# Reshaping a minibinder against arsenate reductase

The starting design is a 79-residue minibinder that rests its first and third helices against a bacterial arsenate reductase.

Target sequence: MKIYHNPKCSKSRQAKQVLDQNNINYDTHLYLDNPLSVKEIKELLTKLKLSITDIIRTKEDLWKENFKDKEFTDSQLIEIVAQNPKLLERPIIEHNDFAVVARSDEKIQEILNTY

Starting binder: DMYERFARLMIKVAKRLLAKYGGKMGPPNARRVQALIDRLEDLYRQLKAAKSEAERQRIYDQAVITRRMINRILRPFMQ

Computed backbone of the complex, before any changes:
């Protein structure tokens, strides 16, 4: 199991605490320090069963100032997130062929049920 | 607290999965899953009554084990 983690995000910290309390062995990926590639984002979207638009943080000033009100293909949006890792929604937890955006207890329990 | 929230979610999700896949898995497996759900409900009651962190952690660890047993029975029928 792997968590794509931002230590400055309370929801990301809470998700890690839940993994610890459930005795999960997991790796932590600090995606702001080591950004995901285009390939890695595509693989993650397949596991999430989501589109790129579902995992972009559109409330970020970076998005509003540079990308809002422009039309992009999904491939272009994936490249934007690869180049701007702050735009990736977090945390994301991945296990085998499954992944969730772990921002609710129910999503965290969903991925725990795969362990 | 987190122990009680996630123990309750274990029960809620297990009941949904039994309702969805119970017919597919057949009566013996459905009865085993129901017995394990009853175990989770008992552990949840013990958790609410527990006072110390150490006792709450031990009860929660048993709930995690019980949930994993439920998932092992369900998993072949969820594919």
């Amino acid at each position: 199991m792997k968590i794509y983690h931002n230590p400055k995000c309370s929801k990301s910290r809470q998700a890690k605490q839940v993994l610890d309390q459930n005795n999960i062995n997991y790796d932590t990926h600090l995606y702001l320090d080591n950004p995901l590639s285009v390939k890695e984002i595509k693989e993650l979207l397949t596991k999430l069963k989501l589109s790129i638009t579902d995992i972009i943080r559109t409330k970020e000033d970076l998005w509003k100032e540079n990308f809002k009100d422009k039309e992009f293909t999904d491939s272009q949006l994936i490249e934007i997130v690869a180049q701007n890792p702050k735009l990736l929604e977090r945390p994301i937890i991945e296990h085998n062929d499954f992944a969730v955006v772990a921002r609710s207890d129910e999503k965290i329990q969903e991925i725990l049920n795969t362990y | 607290d987190m122990y009680e929230r996630f123990a309750r979610l274990m029960i809620k999700v297990a009941k949904r999965l039994l309702a969805k896949y119970g017919g597919k898995m057949g009566p013996p497996n459905a009865r085993r899953v129901q017995a394990l759900i009853d175990r989770l409900e008992d552990l949840y009651r013990q958790l609410k009554a527990a006072k110390s962190e150490a006792e709450r952690q031990r009860i929660y660890d048993q709930a995690v084990i019980t949930r994993r047993m439920i998932n092992r029975i369900l998993r072949p029928f969820m594919q």

Binder helix 1 lies across two helical stretches of the target, one around Val18 and Gln21, the other from Asp105 to Asn113. Helix 3 meets target residues Asn22, Asn23, Leu112, Asn113 and Tyr115.

Every structure and binding verdict here is a computed prediction, not a measurement. Each mutant is built on and compared with the reference, meaning the best design so far.

## N71L

Q: Binder Asn71, on helix 3, hydrogen-bonds to the backbone of target Asn113. Does N71L bring stronger predicted binding than the starting design has?

A: No, predicted binding weakens sharply. The mutant cannot be placed reliably on the target, plausibly because leucine's side chain cannot form that hydrogen bond.

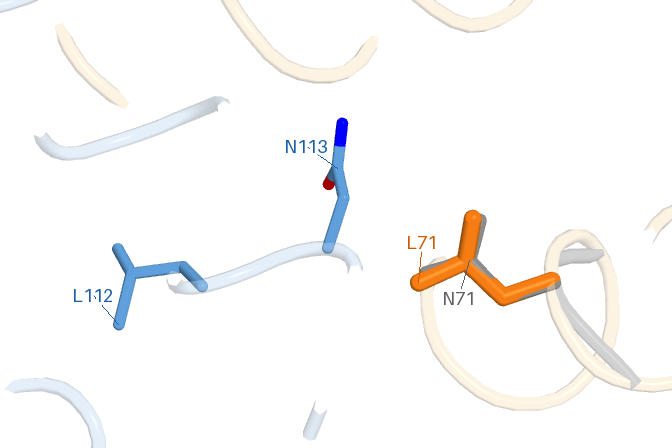
N71L overlaid on the earlier pose, with the old side chain gray, the new one orange, and target Leu112 and Asn113 blue. The close-ups each come from a single predicted structure, whose polar contacts are dashed; only those that persist from model to model count as bonds in the text.

## Y60R

Q: Binder Tyr60, on helix 3, leans against target Asn22 and hydrogen-bonds to it. Does Y60R improve complementarity at the interface?

A: No, modelled binding is about the same, and the reference stays. The binder adopts a different pose in which Arg60 has no lasting target partner, so the tie says little about tyrosine's value in the original arrangement.

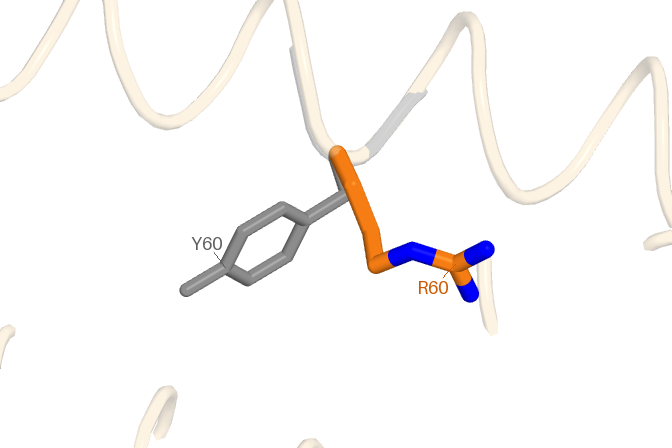
Y60R, with the old binder overlaid on the new pose.

## R67Q

Q: Binder Arg67, on helix 3, hydrogen-bonds to the backbone of target Leu112 and touches Asn113. What does R67Q do to predicted affinity?

A: It raises it, and this mutant becomes the reference. Gln67 hydrogen-bonds to target Asn113, suggesting that a shorter, neutral amide suits this uncharged spot.

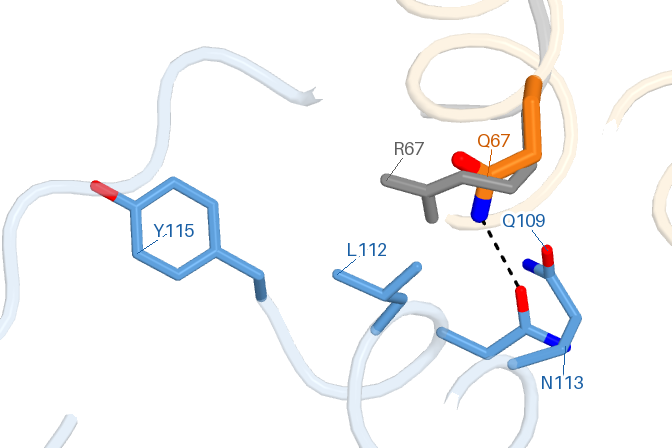
R67Q among target Gln109, Leu112, Asn113 and Tyr115.

## M10V and D61N

Q: Binder Met10, on helix 1, grazes target Asn22 and Gln109, while Asp61, on helix 3, hydrogen-bonds to target Asn23. Suppose M10V and D61N are introduced. Is binding predicted to drop?

A: Yes, steeply, and no dependable pose emerges. Valine is a poorer helix former and asparagine removes a charge, so either could be responsible.

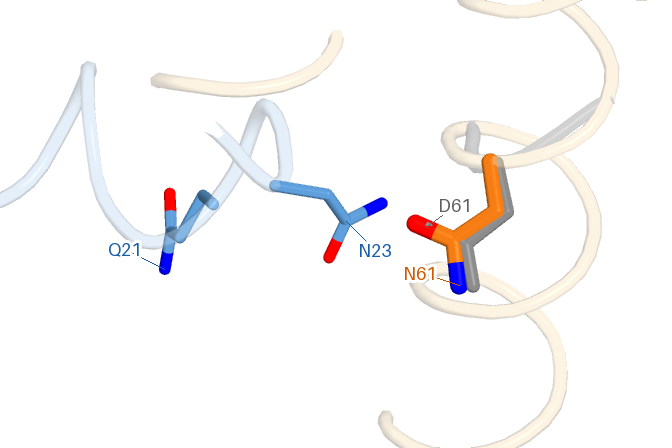
D61N overlaid near target Gln21 and Asn23.

## L9G and R75K

Q: Binder Leu9, on helix 1, rests on target Asp105 and Gln109. Arg75, on helix 3, brushes target Asn113, Thr114 and Tyr115. Does the mutant with L9G and R75K bind less well than the reference?

A: Yes, it is predicted to bind far less well, and its placement is uncertain. Glycine may loosen helix 1 while removing its packing, though the lysine could also contribute.

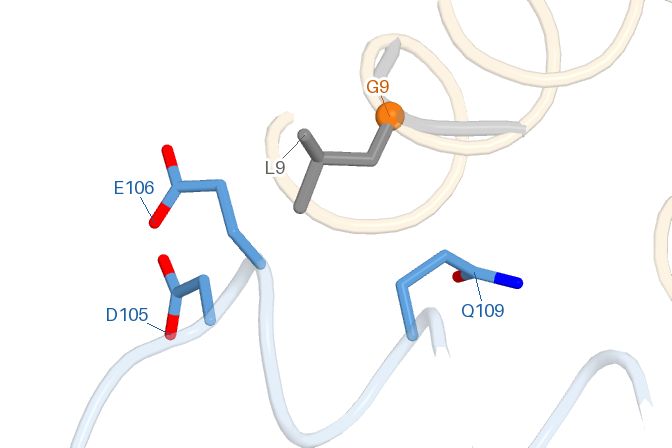
L9G overlaid near target Asp105, Glu106 and Gln109.

## F6Q and L9A

Q: On binder helix 1, Phe6 contacts target Val18, Asp105, Ile108, Gln109 and Leu112, with Leu9 also touching Asp105 and Gln109. Do F6Q and L9A bring stronger binding?

A: Yes, stronger binding is predicted, and both carry forward. Gln6 still touches target Val18 and Asp105 and adds hydrogen bonds to Asp105 and Gln109. Ala9 fits against target Asp105, Glu106 and Gln109.

Farther along the binder, Met10 settles against target Gln109, Lys12 forms a salt bridge with Glu106, and Val13 touches that same glutamate. Helix 3 loses the hydrogen bonds from Asp61 to target Asn23 and from Gln67 and Asn71 to target Asn113. Smaller side chains may let helix 1 sit closer to this polar surface, but neither substitution can take the credit alone.

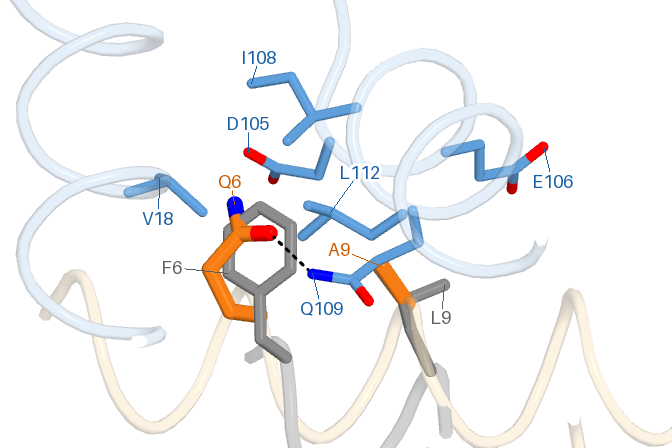
F6Q and L9A with target Val18, Asp105, Glu106, Ile108, Gln109 and Leu112.

## N71L on the new reference

Q: Binder Asn71 now hydrogen-bonds to the backbone of target Leu112 and lies against Asn113. Does N71L improve complementarity in this setting?

A: No, computed binding is much worse, with no convincing pose. Leucine fares badly in both backgrounds, which suggests this position needs a hydrogen-bond donor for the target's backbone.

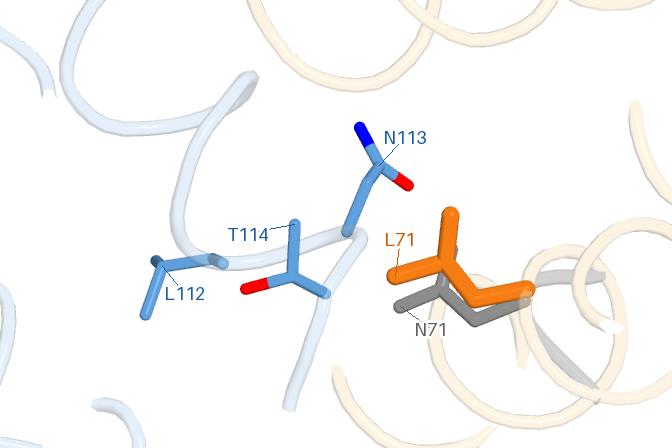
N71L overlaid near target Leu112, Asn113 and Thr114.

## Y60M

Q: Binder Tyr60 now lies against target Gln21 and Asn22, still hydrogen-bonding to the latter. Put simply, what does Y60M do to affinity?

A: It greatly reduces predicted affinity and leaves the pose unresolved. Flexible methionine offers neither a flat ring nor a hydroxyl, and either may matter here.

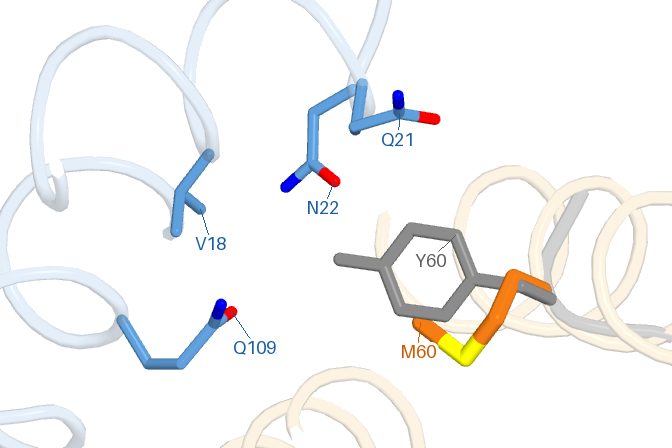
Y60M overlaid near target Val18, Gln21, Asn22 and Gln109.

## R16Y

Q: Binder Arg16, on helix 1, forms salt bridges with target Glu106 and Glu110. Assume R16Y is made. Is binding predicted to drop?

A: Yes, by a wide margin, and the binder finds no clear seat. The likely cause is that neutral tyrosine cannot replace a positive charge beside these glutamates.

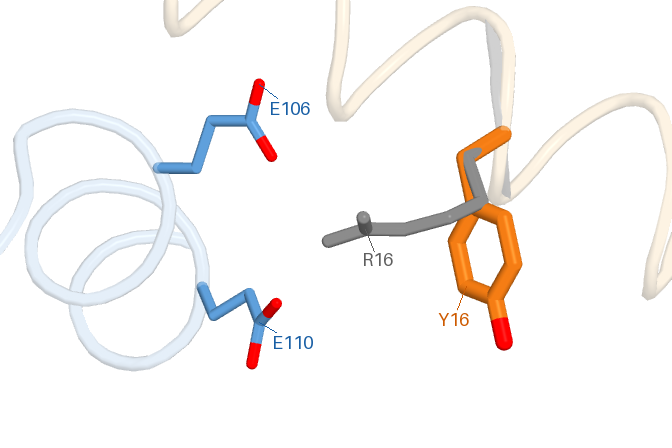
R16Y overlaid near target Glu106 and Glu110.

## R75V

Q: Binder Arg75 now hydrogen-bonds to the backbone of Tyr115, the target's last residue. Does the R75V mutant bind less well than the reference?

A: Yes, it is expected to bind far less well. No trustworthy pose appears, and short, nonpolar valine presumably cannot hold on to the end of the target chain.

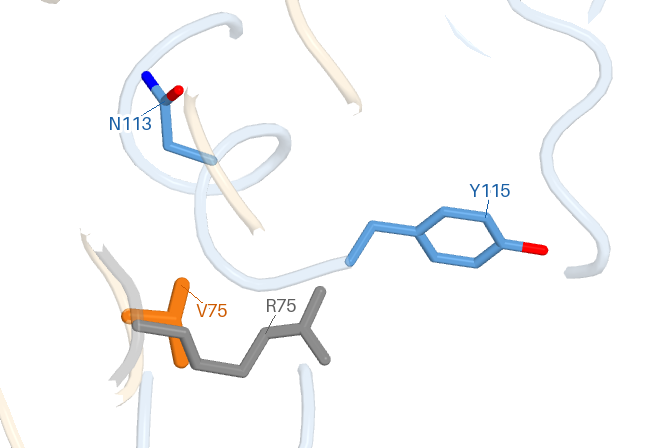
R75V overlaid near target Asn113 and Tyr115.

## M10N and N71E

Q: Binder Met10 rests on target Gln109, while Asn71 bonds to the backbone of target Leu112 and touches Asn113. Do M10N and N71E strengthen binding?

A: No, modelled binding weakens greatly, without a settled pose. Charged glutamate cannot donate a hydrogen bond to a backbone carbonyl, and asparagine has less nonpolar surface than methionine. Either loss might explain the result.

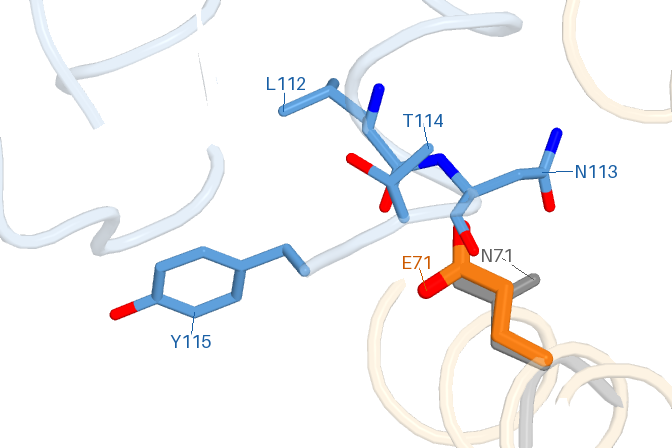
N71E overlaid near target Leu112, Asn113, Thr114 and Tyr115.

## Y3F

Q: Binder Tyr3, on helix 1, hydrogen-bonds to target Gln21 in the starting design but now only skims it. Does Y3F improve complementarity?

A: Yes, predicted binding improves, and Y3F joins the reference. Phe3 presses against target Gln21, which also gains a hydrogen bond from binder Gln57 on helix 3. Dropping a hydroxyl that no longer bonds to the target may let the ring settle closer.

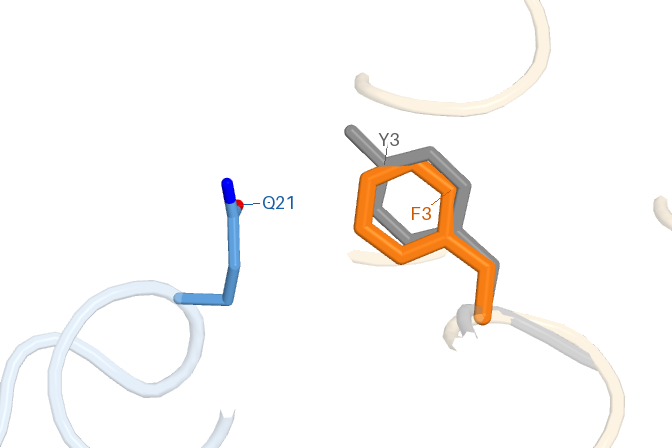
Y3F beside target Gln21.

## A9L

Q: Binder Ala9 sits against target Asp105, Glu106 and Gln109. What does A9L, restoring the starting residue, do to affinity?

A: Predicted affinity falls a long way, and no reliable pose remains. Leucine is accommodated in earlier designs with Phe6, so the inference is that the rearranged interface no longer has room for it.

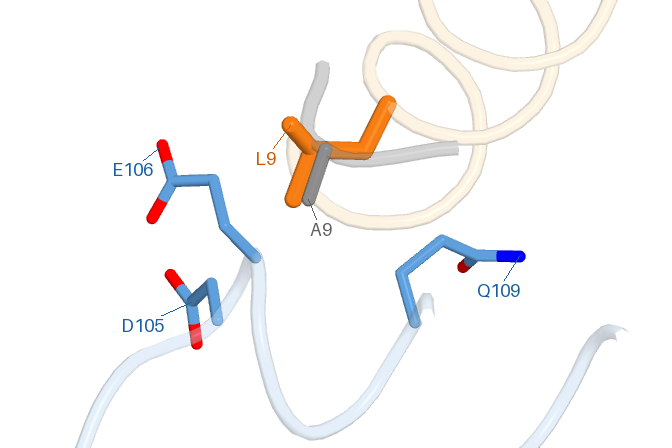
A9L beside target Asp105, Glu106 and Gln109.

## V13L and N71I

Q: Binder Val13, on helix 1, contacts target Glu106, Gln109 and Glu110, while Asn71 holds the backbone of target Leu112 and touches Asn113. With V13L and N71I introduced, is binding predicted to drop?

A: Yes, heavily, and the arrangement becomes uncertain. Isoleucine cannot make Asn71's hydrogen bond, which fits the earlier results there, but crowding by Leu13 is also possible.

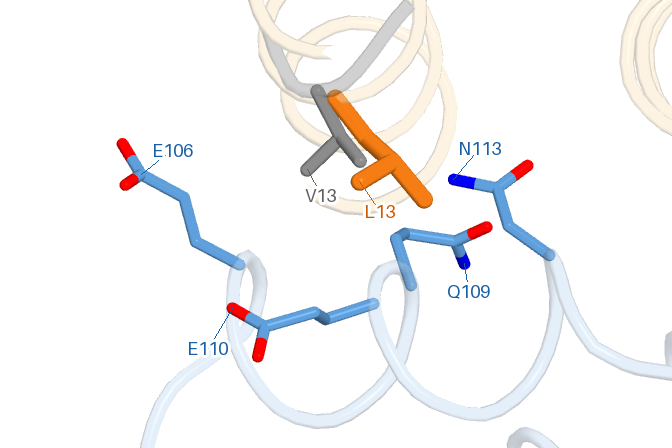
V13L overlaid near target Glu106, Gln109, Glu110 and Asn113.

## Q6F and Q67R

Q: Binder Gln6 touches target Val18 and hydrogen-bonds to Asp105 and Gln109. Binder Gln67 now bonds to Gln109 too. Does the mutant with Q6F and Q67R bind less well?

A: Yes, far less well in the prediction, with no secure placement. Restoring these starting residues probably disrupts the hydrogen bonds around target Gln109, although their separate effects are unknown.

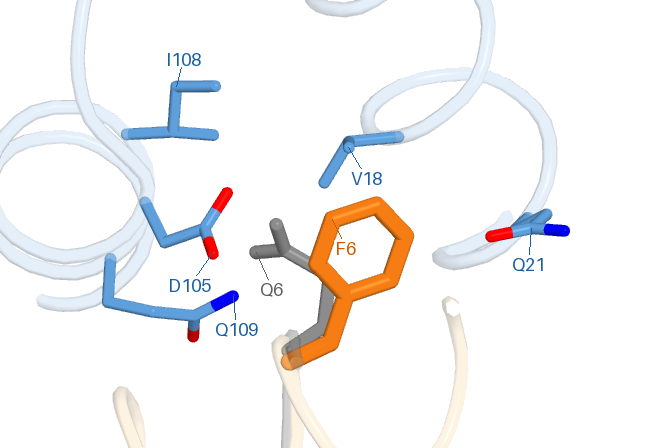
Q6F among target Val18, Gln21, Asp105, Ile108 and Gln109.

## Y60H

Q: Binder Tyr60 covers target Gln21 and hydrogen-bonds to Asn22. Does Y60H give stronger binding than the reference?

A: No, much weaker binding is predicted, and the pose is unclear. Histidine is aromatic and polar, but perhaps too short to reproduce tyrosine's contacts.

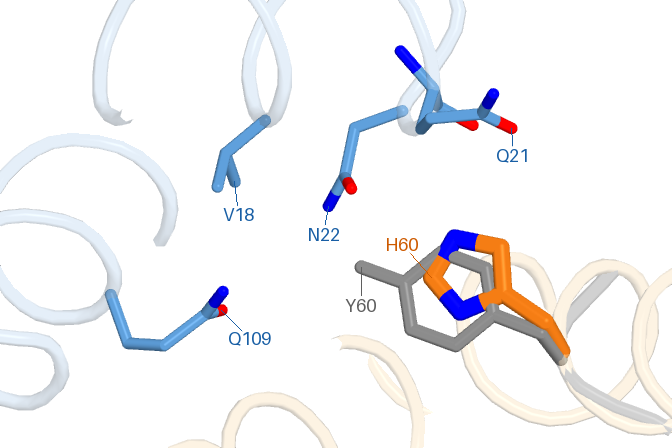
Y60H overlaid near target Val18, Gln21, Asn22 and Gln109.

## R68G and R75E

Q: On binder helix 3, Arg68 bonds to the backbone of target Asn22 and lies against Tyr115, whose backbone bonds to binder Arg75. Do R68G and R75E improve complementarity?

A: No, computed binding worsens severely, and no credible pose is found. Glycine removes a side chain and may destabilize the helix, while glutamate reverses a charge. The two effects cannot be separated.

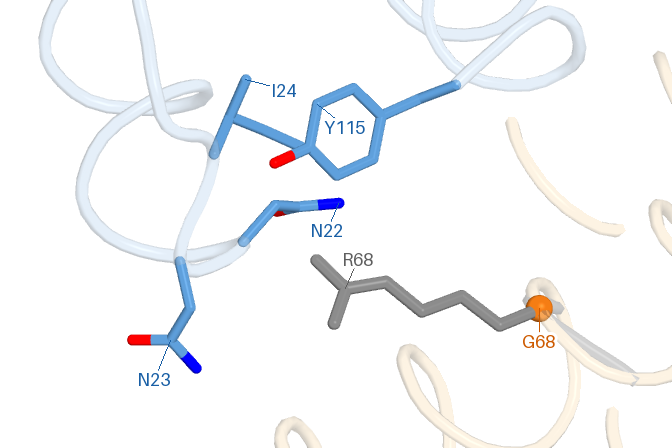
R68G overlaid near target Asn22, Asn23, Ile24 and Tyr115.

## R5H

Q: Binder Arg5, on helix 1, lies against target Asp105 and forms a salt bridge with it. What does R5H mean for affinity?

A: It lowers predicted affinity, though less drastically than the preceding mutant. His5 makes only glancing contact with target Asp105, probably because it is too short and too rarely charged to keep the bridge.

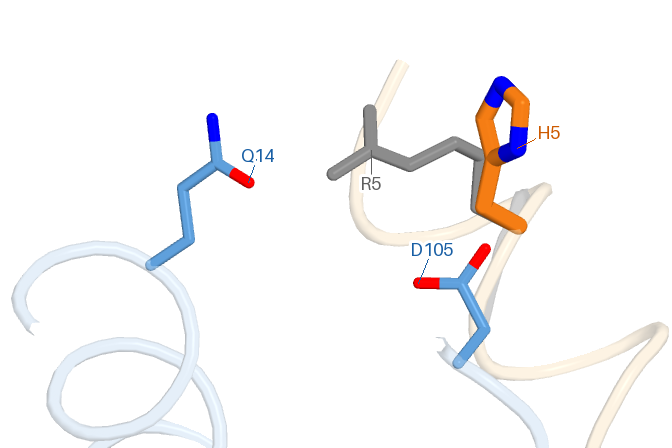
R5H beside target Gln14 and Asp105.

## Y60I

Q: Binder Tyr60 contacts target Gln21 and Asn22, with a hydrogen bond to Asn22. Assume Y60I is introduced. Is binding predicted to drop?

A: Yes, a large drop is predicted. Ile60 touches target Gln21 but loses Asn22. Binder Met2 also leaves target Val18 and Gln21, and binder Gln6 loses its hydrogen bond to Asp105. Tyrosine on helix 3 thus seems to help seat helix 1.

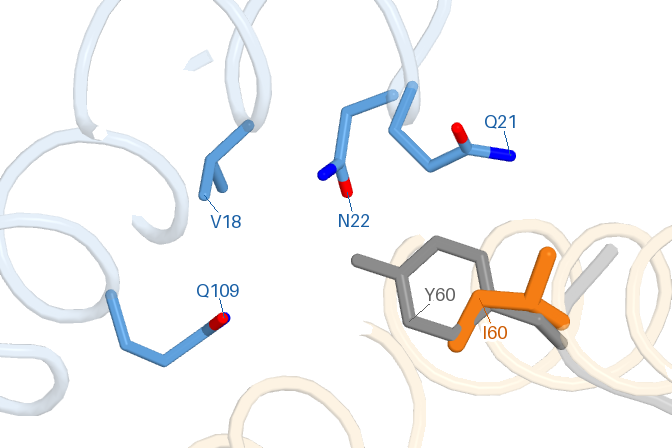
Y60I among target Val18, Gln21, Asn22 and Gln109.

## What this target wants from a binder

The best design carries Y3F, F6Q, L9A and R67Q, and is predicted to bind far better than the start.

Final binder: DMFERQARAMIKVAKRLLAKYGGKMGPPNARRVQALIDRLEDLYRQLKAAKSEAERQRIYDQAVITQRMINRILRPFMQ

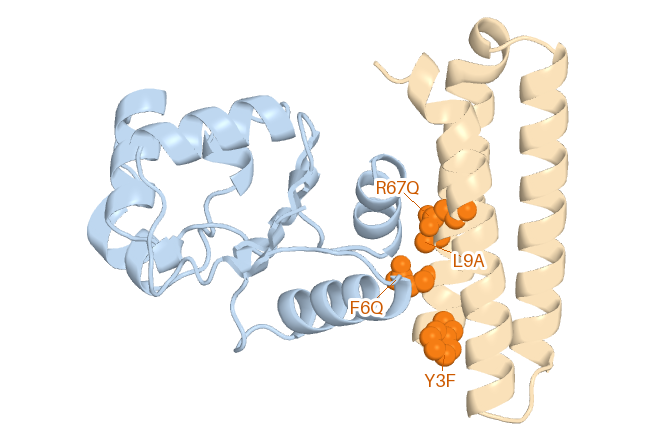
The final complex, with the target pale blue, the binder pale orange and side chains that differ from the start as orange spheres.

On binder helix 1, the predictions favor positive charges facing the target's acids: Arg5 at Asp105, and Arg16 at Glu106 and Glu110, supported by the untested Lys12. Between them, they favor polar Gln6 paired with small Ala9, with Met10 and Val13 supplying packing. Phenylalanine at position 3 suits target Gln21.

On helix 3, they favor side chains that hydrogen-bond: Tyr60 to target Asn22, Gln67 to target Gln109, and Asn71 and Arg75 to the target's backbone. Binder Arg68 bonds to the backbone too, though it is never changed alone.

The predictions argue against removing the charge at binder position 5 or 16, putting nonpolar residues at 71 or 75, or restoring leucine at 9 beside Gln6. Glycine in the contact helices also looks risky, on the evidence of paired substitutions only. At position 60, arginine merely ties in an earlier design and a different pose, while methionine, histidine and isoleucine fall far behind, so the predictions favor keeping tyrosine.